Point mutations in a nanobody designed against a VRR-NUC domain protein

The target was a VRR-NUC domain-containing protein from the Terrabacteria group, and the sequence used may represent only one domain of it. The binder was a nanobody of 119 residues.

Target sequence: MAEIEKDVEAYLKRKVTARGGLCMKFVSPGLSGVPDRIVVLDGQIVFVEMKKPGGRPRPLQVRIITLLRNQGCWVEVVDTKERAERLVEEIASRATRVSTLQR

Starting nanobody sequence: QVQLVESGGGLVQAGGSLRLSCAASGYTSSIVFIGWYRQAPGKERELVAGILIVLNAPYYADSVKGRFTISRDNAKNTVYLQMNSLKPEDTAVYYCAAQVSSRTGYLYWGQGTQVTVSS

In silico complex, binder last:
């Protein structure tokens, strides 16, 4: 398997950027377990934990992801280019539904 | 519903400072992420700084690291953006936006406040 976490991360950034969005590295000094990326696209924000293909979040990361989801954050674990593509499609789908309801 | 009101914008010379305020009202206990976005003419809106509330974890865009500081006053439901060493490139409408606990990711936006940095 030639893919590594940085390949998946770069792919996600390319797909988000191609659609006019932002994919920013989330670095918070002195804090462990924050999601790796903040994605802002189509009026929505998603926190993304990046993993190499087949990788799993570490126990601290699972705890943080669970805590964030329980508080209502949209948090995804992305470990493949296919998953990254589906996330971008889901963001777009949600934006369309919100716009339709507001009309 | 959450309502957000920005204040503190204005005209300032390069090298100067401004402090933006974002006052939140309504269901403020449901806010899980709150941040500052900016939009310059002809450009897309960008996230400048934010706080992931549960972790008290700040985020800063590379373009503002070391110059801008985000903070919040929980007692007043207010988030501040201290902007130092301002550059003409920082000229934009600055928006406060918050994600509330709904798992939709949807952002509630304030009206915006203009920041103009003259050379």
């Amino acid at each position: 398997m030639a893919e590594i976490e940085k390949d998946v991360e770069a792919y996600l950034k390319r797909k988000v950027t191609a659609r006019g969005g932002l994919c920013m590295k989330f670095v918070s000094p002195g804090l462990s377990g924050v999601p790796d990326r903040i994605v802002v696209l189509d009026g929505q924000i998603v926190f993304v934990e990046m993993k190499k293909p087949g990788g799993r979040p570490r126990p601290l990361q699972v705890r943080i992801i669970t805590l964030l989801r329980n508080q209502g954050c949209w948090v995804e674990v992305v470990d493949t280019k296919e998953r990254a593509e589906r996330l971008v499609e889901e963001i777009a789908s949600r934006a369309t539904r919100v716009s339709t309801l507001q009309r | 519903q959450v309502q957000l009101v920005e204040s503190g914008g204005g005209l300032v010379q390069a090298g100067g400072s401004l402090r933006l305020s974002c006052a939140a009202s309504g269901y403020t206990s449901s806010i899980v992420f709150i941040g500052w976005y900016r939009q310059a003419p002809g450009k897309e809106r960008e996230l400048v700084a934010g706080i992931l509330i549960v972790l008290n974890a700040p985020y800063y865009a590379d373009s503002v690291k070391g110059r801008f500081t985000i903070s919040r006053d929980n007692a007043k439901n207010t988030v501040y953006l201290q902007m130092n060493s301002l550059k003409p490139e920082d000229t934009a409408v600055y928006y406060c936006a918050a994600q509330v606990s709904s798992r939709t990711g949807y952002l509630y936006w304030g009206q915006g406040t203009q920041v103009t940095v003259s050379s």

The site on the target combined a largely hydrophobic set of strand residues (Met24, Ile38, Val40, Ile45 and Phe47) with a helix carrying Ile64, Leu67, Leu68 and Gln71. Around these lay loop residues, including Phe26, Gly43, Gly72 and Cys73, and a C-terminal stretch bearing Arg94, Val98 and Gln102. Residues are numbered sequentially along each chain, not by an antibody scheme.

All structures and binding effects were computed rather than measured, and they may be mistaken. Each variant added one nanobody mutation to the baseline, meaning the best design so far, and was compared with it.

The first variant carried p.Tyr106Arg in CDR3, where the tyrosine had rested against target Val98 and hydrogen-bonded to Gln102. Bearing this substitution, the nanobody was predicted to bind more strongly, and the variant became the baseline. The arginine only grazed target Gly43 and Gln44 in this model, so the contacts did not explain the gain.

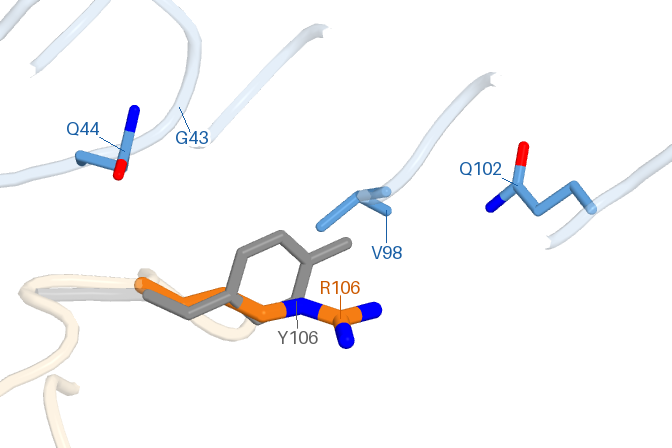
The p.Tyr106Arg mutation, with the old side chain in gray, the new one in orange, and target Gly43, Gln44, Val98 and Gln102 in blue. Throughout, dashed lines are the polar contacts of just the one model drawn; the text goes by what most predictions agree on, which may be fewer bonds.

Next came p.Val32Asn in CDR1, replacing a valine that lay against target Gln71 and Cys73. For binding, the mutation was predicted to be severely detrimental, and it was dropped. No reliable complex emerged. Asparagine is close to valine in size but polar, and burying an amide in place of a nonpolar contact may have been costly.

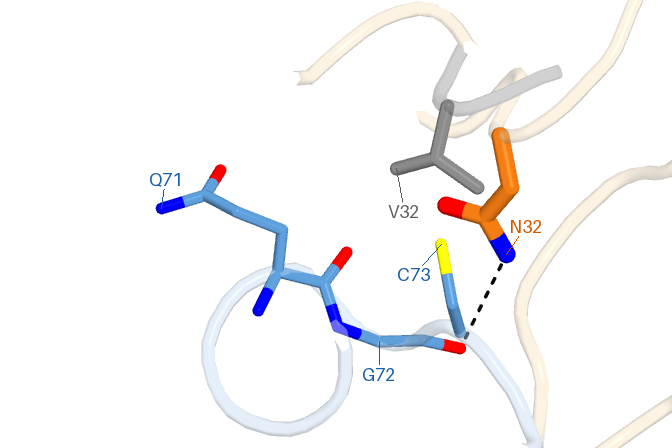
The p.Val32Asn mutation with target Gln71, Gly72 and Cys73.

In CDR3, p.Gln99Ser shortened a side chain that had contacted target Ile45 and hydrogen-bonded to the backbone of Gly72. With serine in place, the nanobody plausibly bound better, according to the prediction, and the mutation joined p.Tyr106Arg in the baseline. Serine lost the hydrogen bond and only brushed Ile45. The glutamine may have cost more in crowding or desolvation than its bond repaid.

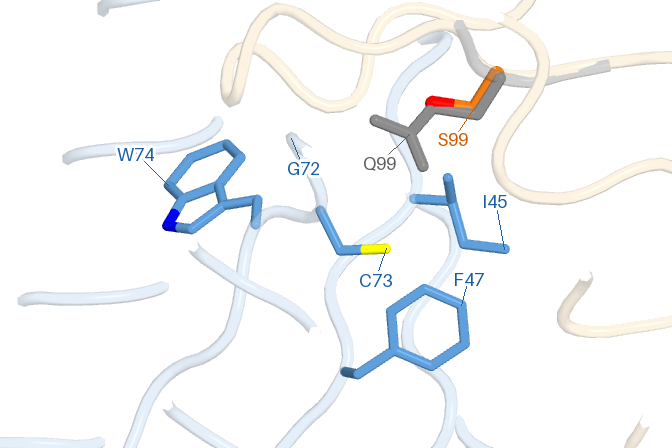
The p.Gln99Ser mutation with target Ile45, Phe47, Gly72, Cys73 and Trp74.

The p.Val32Asn mutation was then tried on this new baseline, in which the valine contacted target Cys73. Predicted affinity was lowered, and valine stayed. This time the asparagine could be placed, touching target Gln71 and Cys73 and hydrogen-bonding to the backbone of Gln71 and Gly72. A polar group gives up bonds to water on burial, which may be why new hydrogen bonds brought no net benefit.

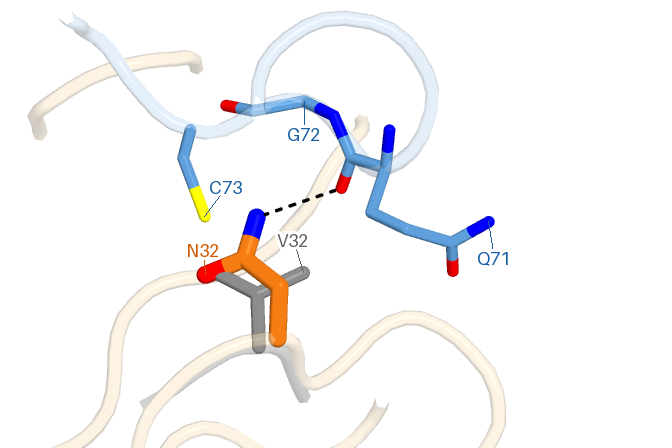
The p.Val32Asn mutation on the serine-bearing baseline, with target Gln71, Gly72 and Cys73.

The following variant, p.Ser101Asp, altered a CDR3 serine that hydrogen-bonded to the backbone of target Gln71. It performed far worse than the baseline in the prediction and was set aside. Its binding mode could not be established. One possible reason is that a charged aspartate cannot donate a hydrogen bond to a backbone carbonyl as serine can.

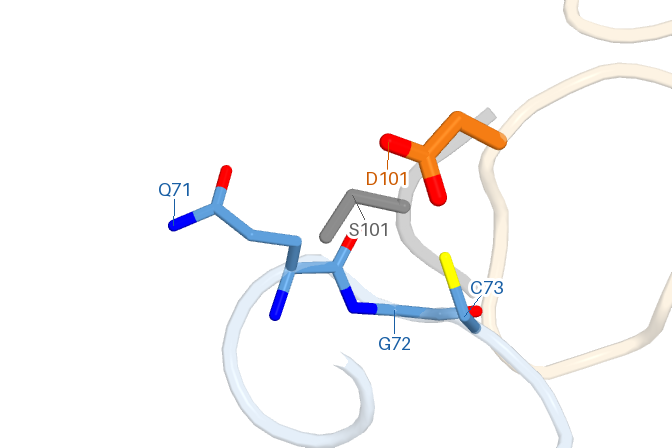
The p.Ser101Asp mutation with target Gln71, Gly72 and Cys73.

In CDR2, p.Asn56Gly removed a side chain that had only marginal contact with target Leu31. Versus the baseline, the variant was predicted to be much the weaker binder, so asparagine remained. The complex was too uncertain to interpret, and so small a contact could hardly account for the loss. Glycine may have loosened the loop that presented the neighboring Val54 and Leu55 to the target.

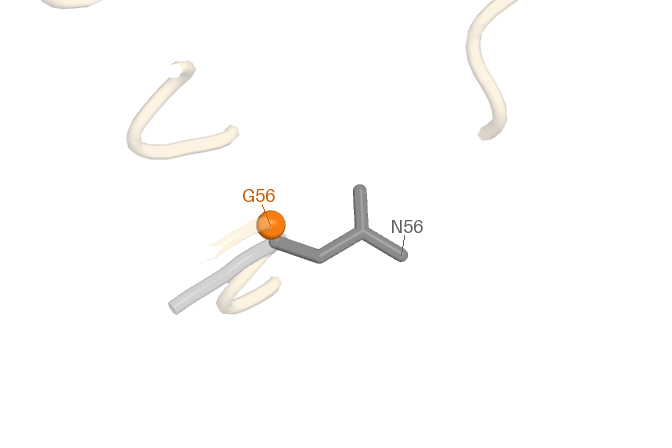
The p.Asn56Gly mutation, with no target residue close enough to be drawn.

With p.Ser101Asn, a neutral amide replaced the serine bonded to the backbone of target Gln71. So substituted, the nanobody was expected to bind far less strongly, and the mutation was not kept. Asparagine skimmed target Gln71 and Gly72 without forming the bond, although nanobody Leu55 gained contact with target Leu31. Charge alone therefore seemed not to explain the aspartate result, and both side chains may have fitted poorly against this stretch of backbone.

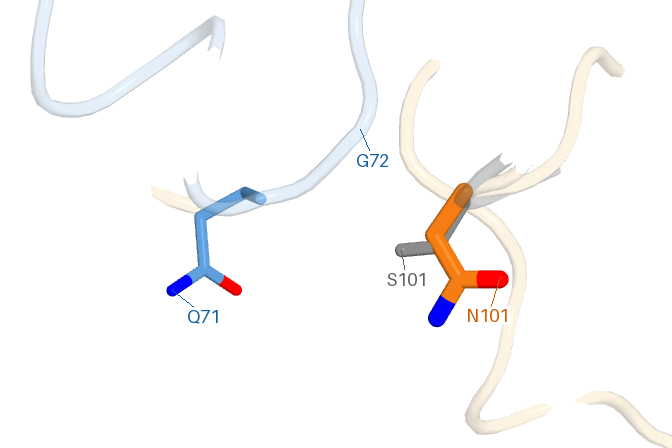
The p.Ser101Asn mutation with target Gln71 and Gly72.

The p.Gly105Asp mutation added a side chain to a CDR3 glycine whose backbone hydrogen-bonded to that of target Ile45. Its computed effect on binding was strongly detrimental, and glycine was retained. No dependable docking was obtained. Backbone pairing brings two chains very close, probably leaving little room for a side chain, especially a charged one.

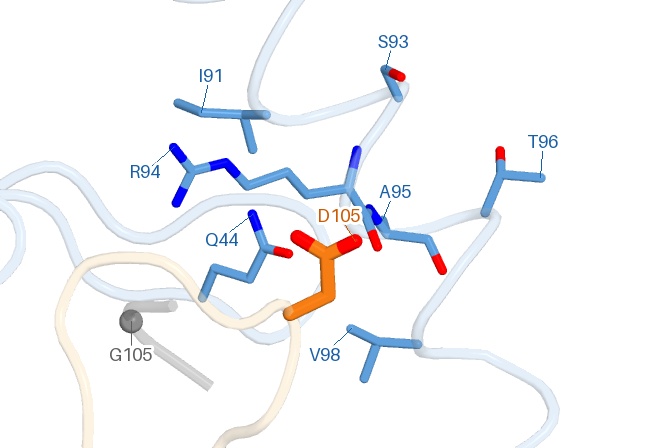
The p.Gly105Asp variant laid onto the earlier design's pose, with target Gln44, Ile91, Ser93, Arg94, Ala95, Thr96 and Val98.

At the same glycine, paired with target Ile45, p.Gly105Ala added only a methyl group. With alanine there, the modelled nanobody plausibly bound far worse, and the baseline stood. The backbone bond survived, and alanine contacted target Ile45 and Trp74. Nanobody Phe33 and Leu55 also reached target Ile38 and Leu31, respectively. However, nanobody Leu107 lost its packing against target Gly43 and Gln44, and Tyr59 drew away from target Met24. Even a methyl group appeared to shift the nanobody's seating.

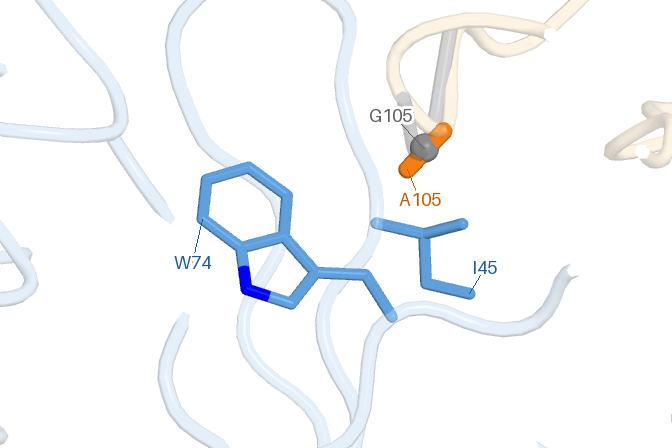
The p.Gly105Ala mutation with target Ile45 and Trp74.

Further along CDR3, p.Leu107Gln changed a leucine that lay across target Gly43, Gln44 and Ile45 and shared a backbone hydrogen bond with Gly43. Relative to the baseline, computed affinity was sharply lowered, and the variant was discarded. The model offered no trustworthy arrangement. A polar glutamine was probably a poor substitute for leucine's nonpolar cover over Ile45.

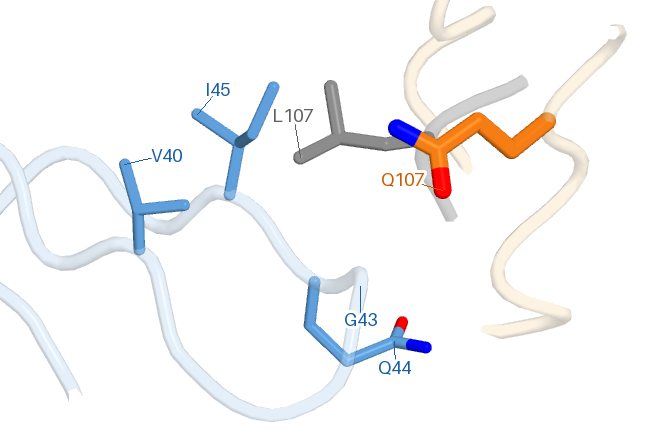
The p.Leu107Gln mutation with target Val40, Gly43, Gln44 and Ile45.

The p.Leu55Tyr mutation put an aromatic ring in place of a CDR2 leucine nestled against Ile64 and Leu68 of the target helix. Against the target, this variant was predicted to perform far below the baseline, and it went no further. Its placement was unresolved, but a long, rigid ring may not have fitted the space that leucine filled.

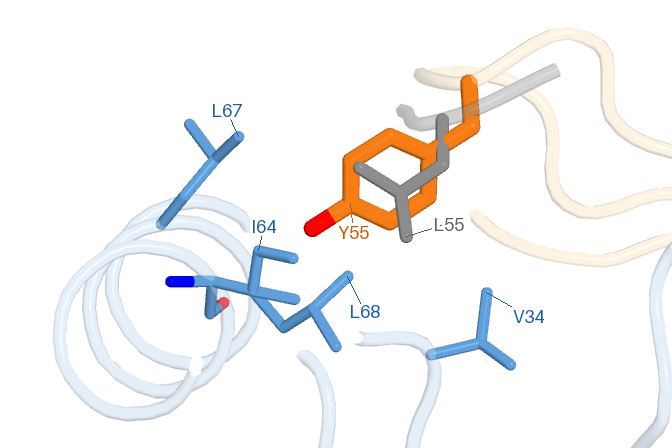
The p.Leu55Tyr variant laid onto the earlier design's pose, with target Val34, Ile64, Leu67 and Leu68.

Another variant, p.Gly105Leu, introduced a large nonpolar side chain at the glycine paired with the backbone of target Ile45. It was predicted to be a much weaker binder than the baseline and was not adopted. No credible complex was found. Charged, small and bulky replacements had now all fared badly, suggesting a need for glycine's lack of a side chain or for its unusual backbone freedom.

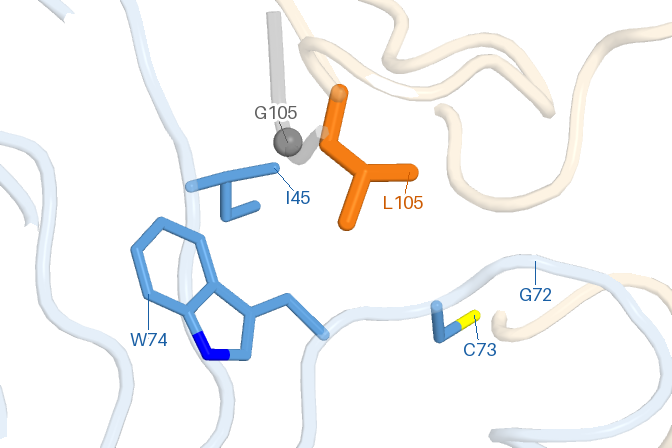
The p.Gly105Leu mutation with target Ile45, Gly72, Cys73 and Trp74.

In CDR1, p.Phe33Tyr added a hydroxyl to a ring that sat against target Ile45 and Phe47. Bearing tyrosine, the nanobody was predicted to bind less strongly, so phenylalanine stayed. The ring kept those contacts, but nanobody Tyr59 lost its contact with target Met24. The hydroxyl found no hydrogen-bond partner on the target and was likely unwelcome in this hydrophobic patch.

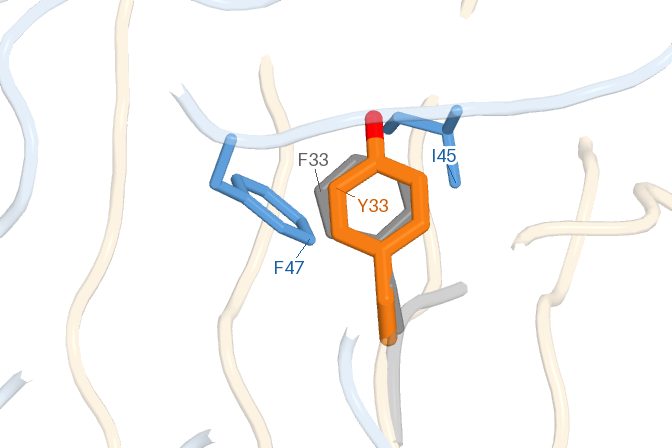
The p.Phe33Tyr mutation with target Ile45 and Phe47.

The p.Leu107Ile mutation swapped in an isomer for the leucine spanning target Gly43, Gln44 and Ile45. For binding, it was predicted to be highly detrimental, and leucine was kept. Isoleucine held on to Gly43 and Gln44, including the backbone bond, but no longer packed against Ile45. Nanobody Gly105 lost its backbone bond to target Ile45, and Leu47 its contact with target Ile38. New contacts from nanobody Ser99 to target Ile45, and from the Ser102 backbone to target Arg94, did not compensate. Branching nearer the backbone may have disturbed the pairing, so shape seemed to matter as well as hydrophobicity.

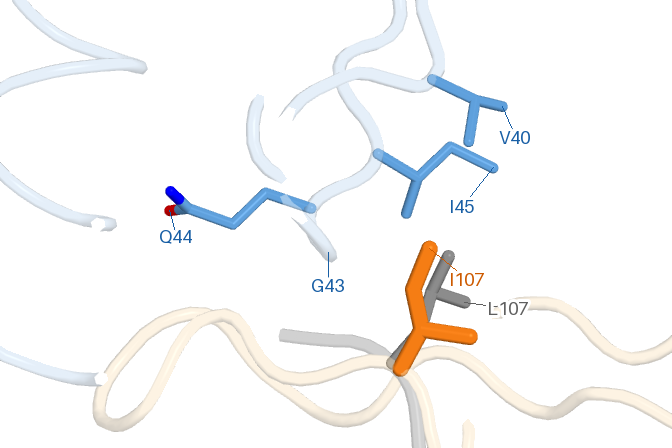
The p.Leu107Ile mutation with target Val40, Gly43, Gln44 and Ile45.

Next, p.Thr104Pro replaced a CDR3 threonine that, in this baseline, lightly touched target Gln44, Trp74 and Arg94. With proline in place, the nanobody plausibly bound better in the model, and the mutation was carried forward alongside p.Tyr106Arg and p.Gln99Ser. Proline settled against target Gly72, while nanobody Tyr37 gained contact with target Leu22 and Val54 with target Leu68. Because proline restricts the backbone, it may have held the loop in a shape suited to the pairing at Gly105.

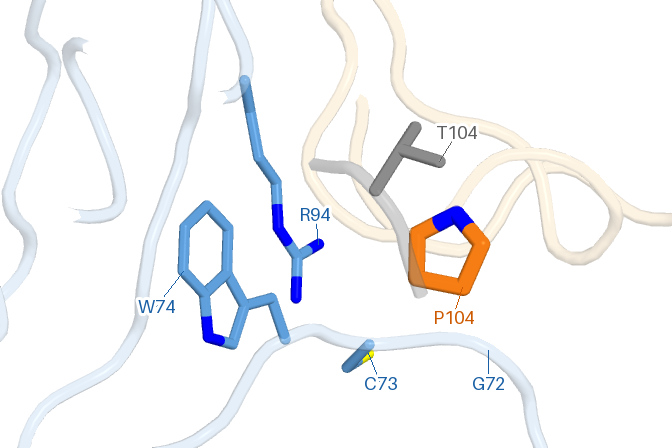
The p.Thr104Pro mutation with target Gly72, Cys73, Trp74 and Arg94.

On that baseline, p.Leu55Ile altered the leucine in contact with target Ile64 and Leu68. Predicted affinity was neither appreciably raised nor lowered, and the baseline was unchanged. Isoleucine kept the same partners, although nanobody Arg106 lost a hydrogen bond that it had by then formed with target Gln102. The helix apparently accepted either aliphatic side chain of this size.

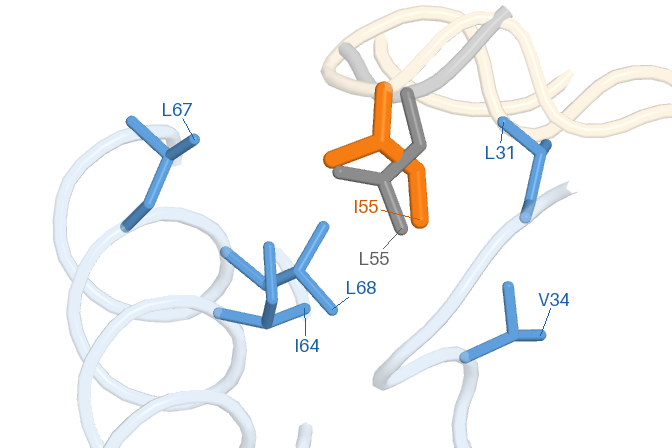
The p.Leu55Ile mutation with target Leu31, Val34, Ile64, Leu67 and Leu68.

The p.Ser99Gly mutation removed the remaining side chain at a CDR3 position that just reached target Ile45. The variant performed far worse than the baseline in the computation, and serine was retained. No well-defined complex resulted. Smaller was thus not always better here: serine may have avoided both the bulk of glutamine and the flexibility of glycine at the base of the loop.

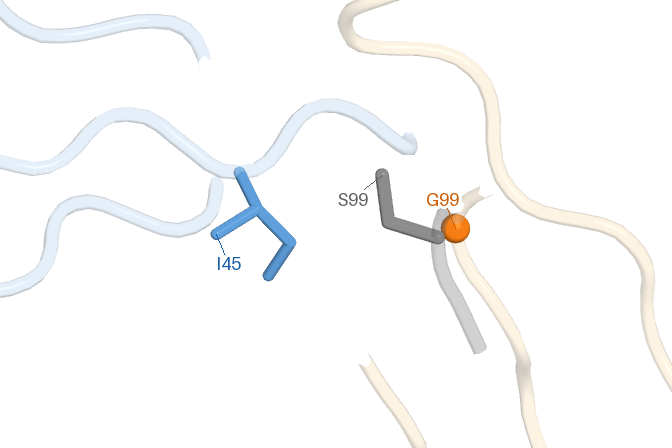
The p.Ser99Gly mutation with target Ile45.

With p.Leu55Trp, the largest side chain replaced the leucine beside target Ile64 and Leu68. Versus the baseline, this was predicted to be by far the weaker binder, and it was left behind. Tryptophan reached target Leu31, Leu67, Leu68 and Gln71 but left Ile64. Meanwhile, nanobody Leu52 parted from target Phe47, and Val54 from target Leu67 and Leu68. The ring seemed to win its contacts by displacing its neighbors, consistent with the size limit suggested by tyrosine.

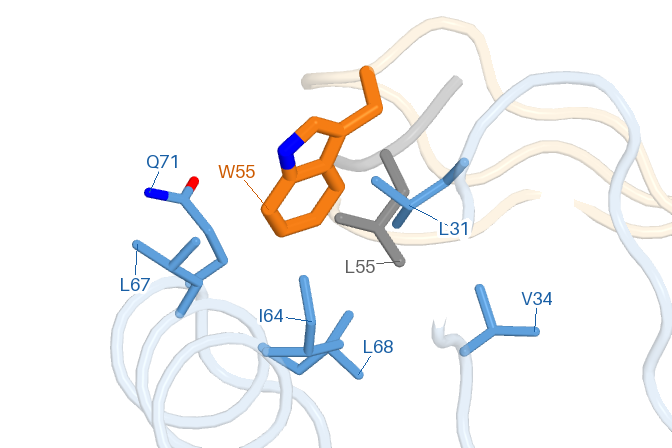
The p.Leu55Trp mutation with target Leu31, Val34, Ile64, Leu67, Leu68 and Gln71.

The p.Ser101Tyr mutation changed a serine that by now made only faint contact with target Gln71 and Gly72. Bearing this substitution, the nanobody was predicted to bind with about the same strength, and serine stayed. The ring leaned against Gln71, so bulk alone was unlikely to explain the losses with aspartate and asparagine. Those had been tested on an earlier baseline, however, where the serine still had a hydrogen bond to lose.

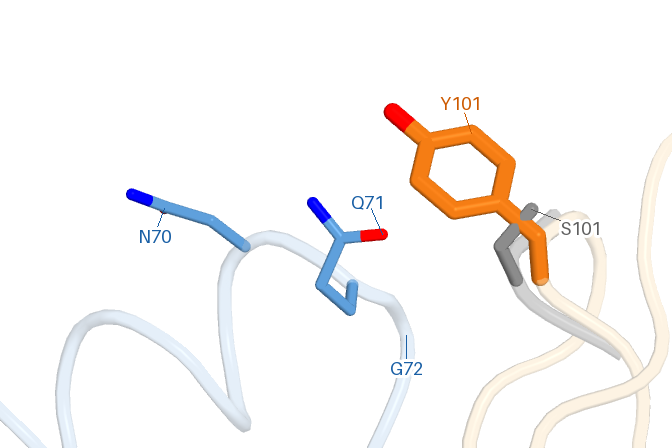
The p.Ser101Tyr mutation with target Asn70, Gln71 and Gly72.

The best design overall combined p.Gln99Ser, p.Thr104Pro and p.Tyr106Arg, all in CDR3. It was predicted to bind far better than the starting nanobody, and its interface was modelled with confidence. In that model, Arg106 lay against target Val98 and hydrogen-bonded to Gln102, as the original tyrosine had.

Final nanobody sequence: QVQLVESGGGLVQAGGSLRLSCAASGYTSSIVFIGWYRQAPGKERELVAGILIVLNAPYYADSVKGRFTISRDNAKNTVYLQMNSLKPEDTAVYYCAASVSSRPGRLYWGQGTQVTVSS

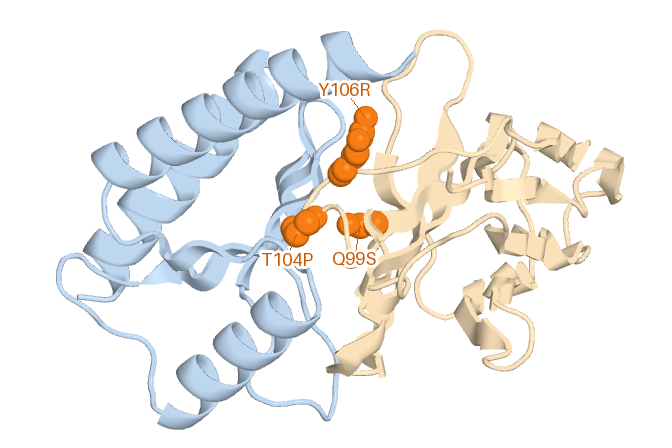
The whole final complex, with the target in pale blue, the nanobody in pale orange and the side chains that differ from the start as orange spheres.

Overall, the predictions favored a binder that paired its CDR3 backbone with target Gly43 and Ile45, using glycine at position 105 and leucine at 107. Around that pairing they preferred serine at 99, proline at 104 and arginine at 106. They also favored nonpolar side chains of the proper size: valine at 32 against target Cys73, phenylalanine at 33 against Ile45 and Phe47, and leucine or isoleucine at 55 against Ile64 and Leu68. Nanobody Tyr37, Leu47, Leu52, Val54 and Tyr59 covered much of the remaining hydrophobic surface, but were never varied.

The predictions disfavored every side chain tried at 105, glutamine or isoleucine at 107, aromatic rings at 55, added polarity at 32 or 33, and glycine at 56 or 99. Position 101 accepted serine or tyrosine, whereas aspartate and asparagine fared badly. An extra contact or hydrogen bond was no guarantee of better predicted binding, particularly when it came at the expense of the backbone pairing or the close hydrophobic fit around it.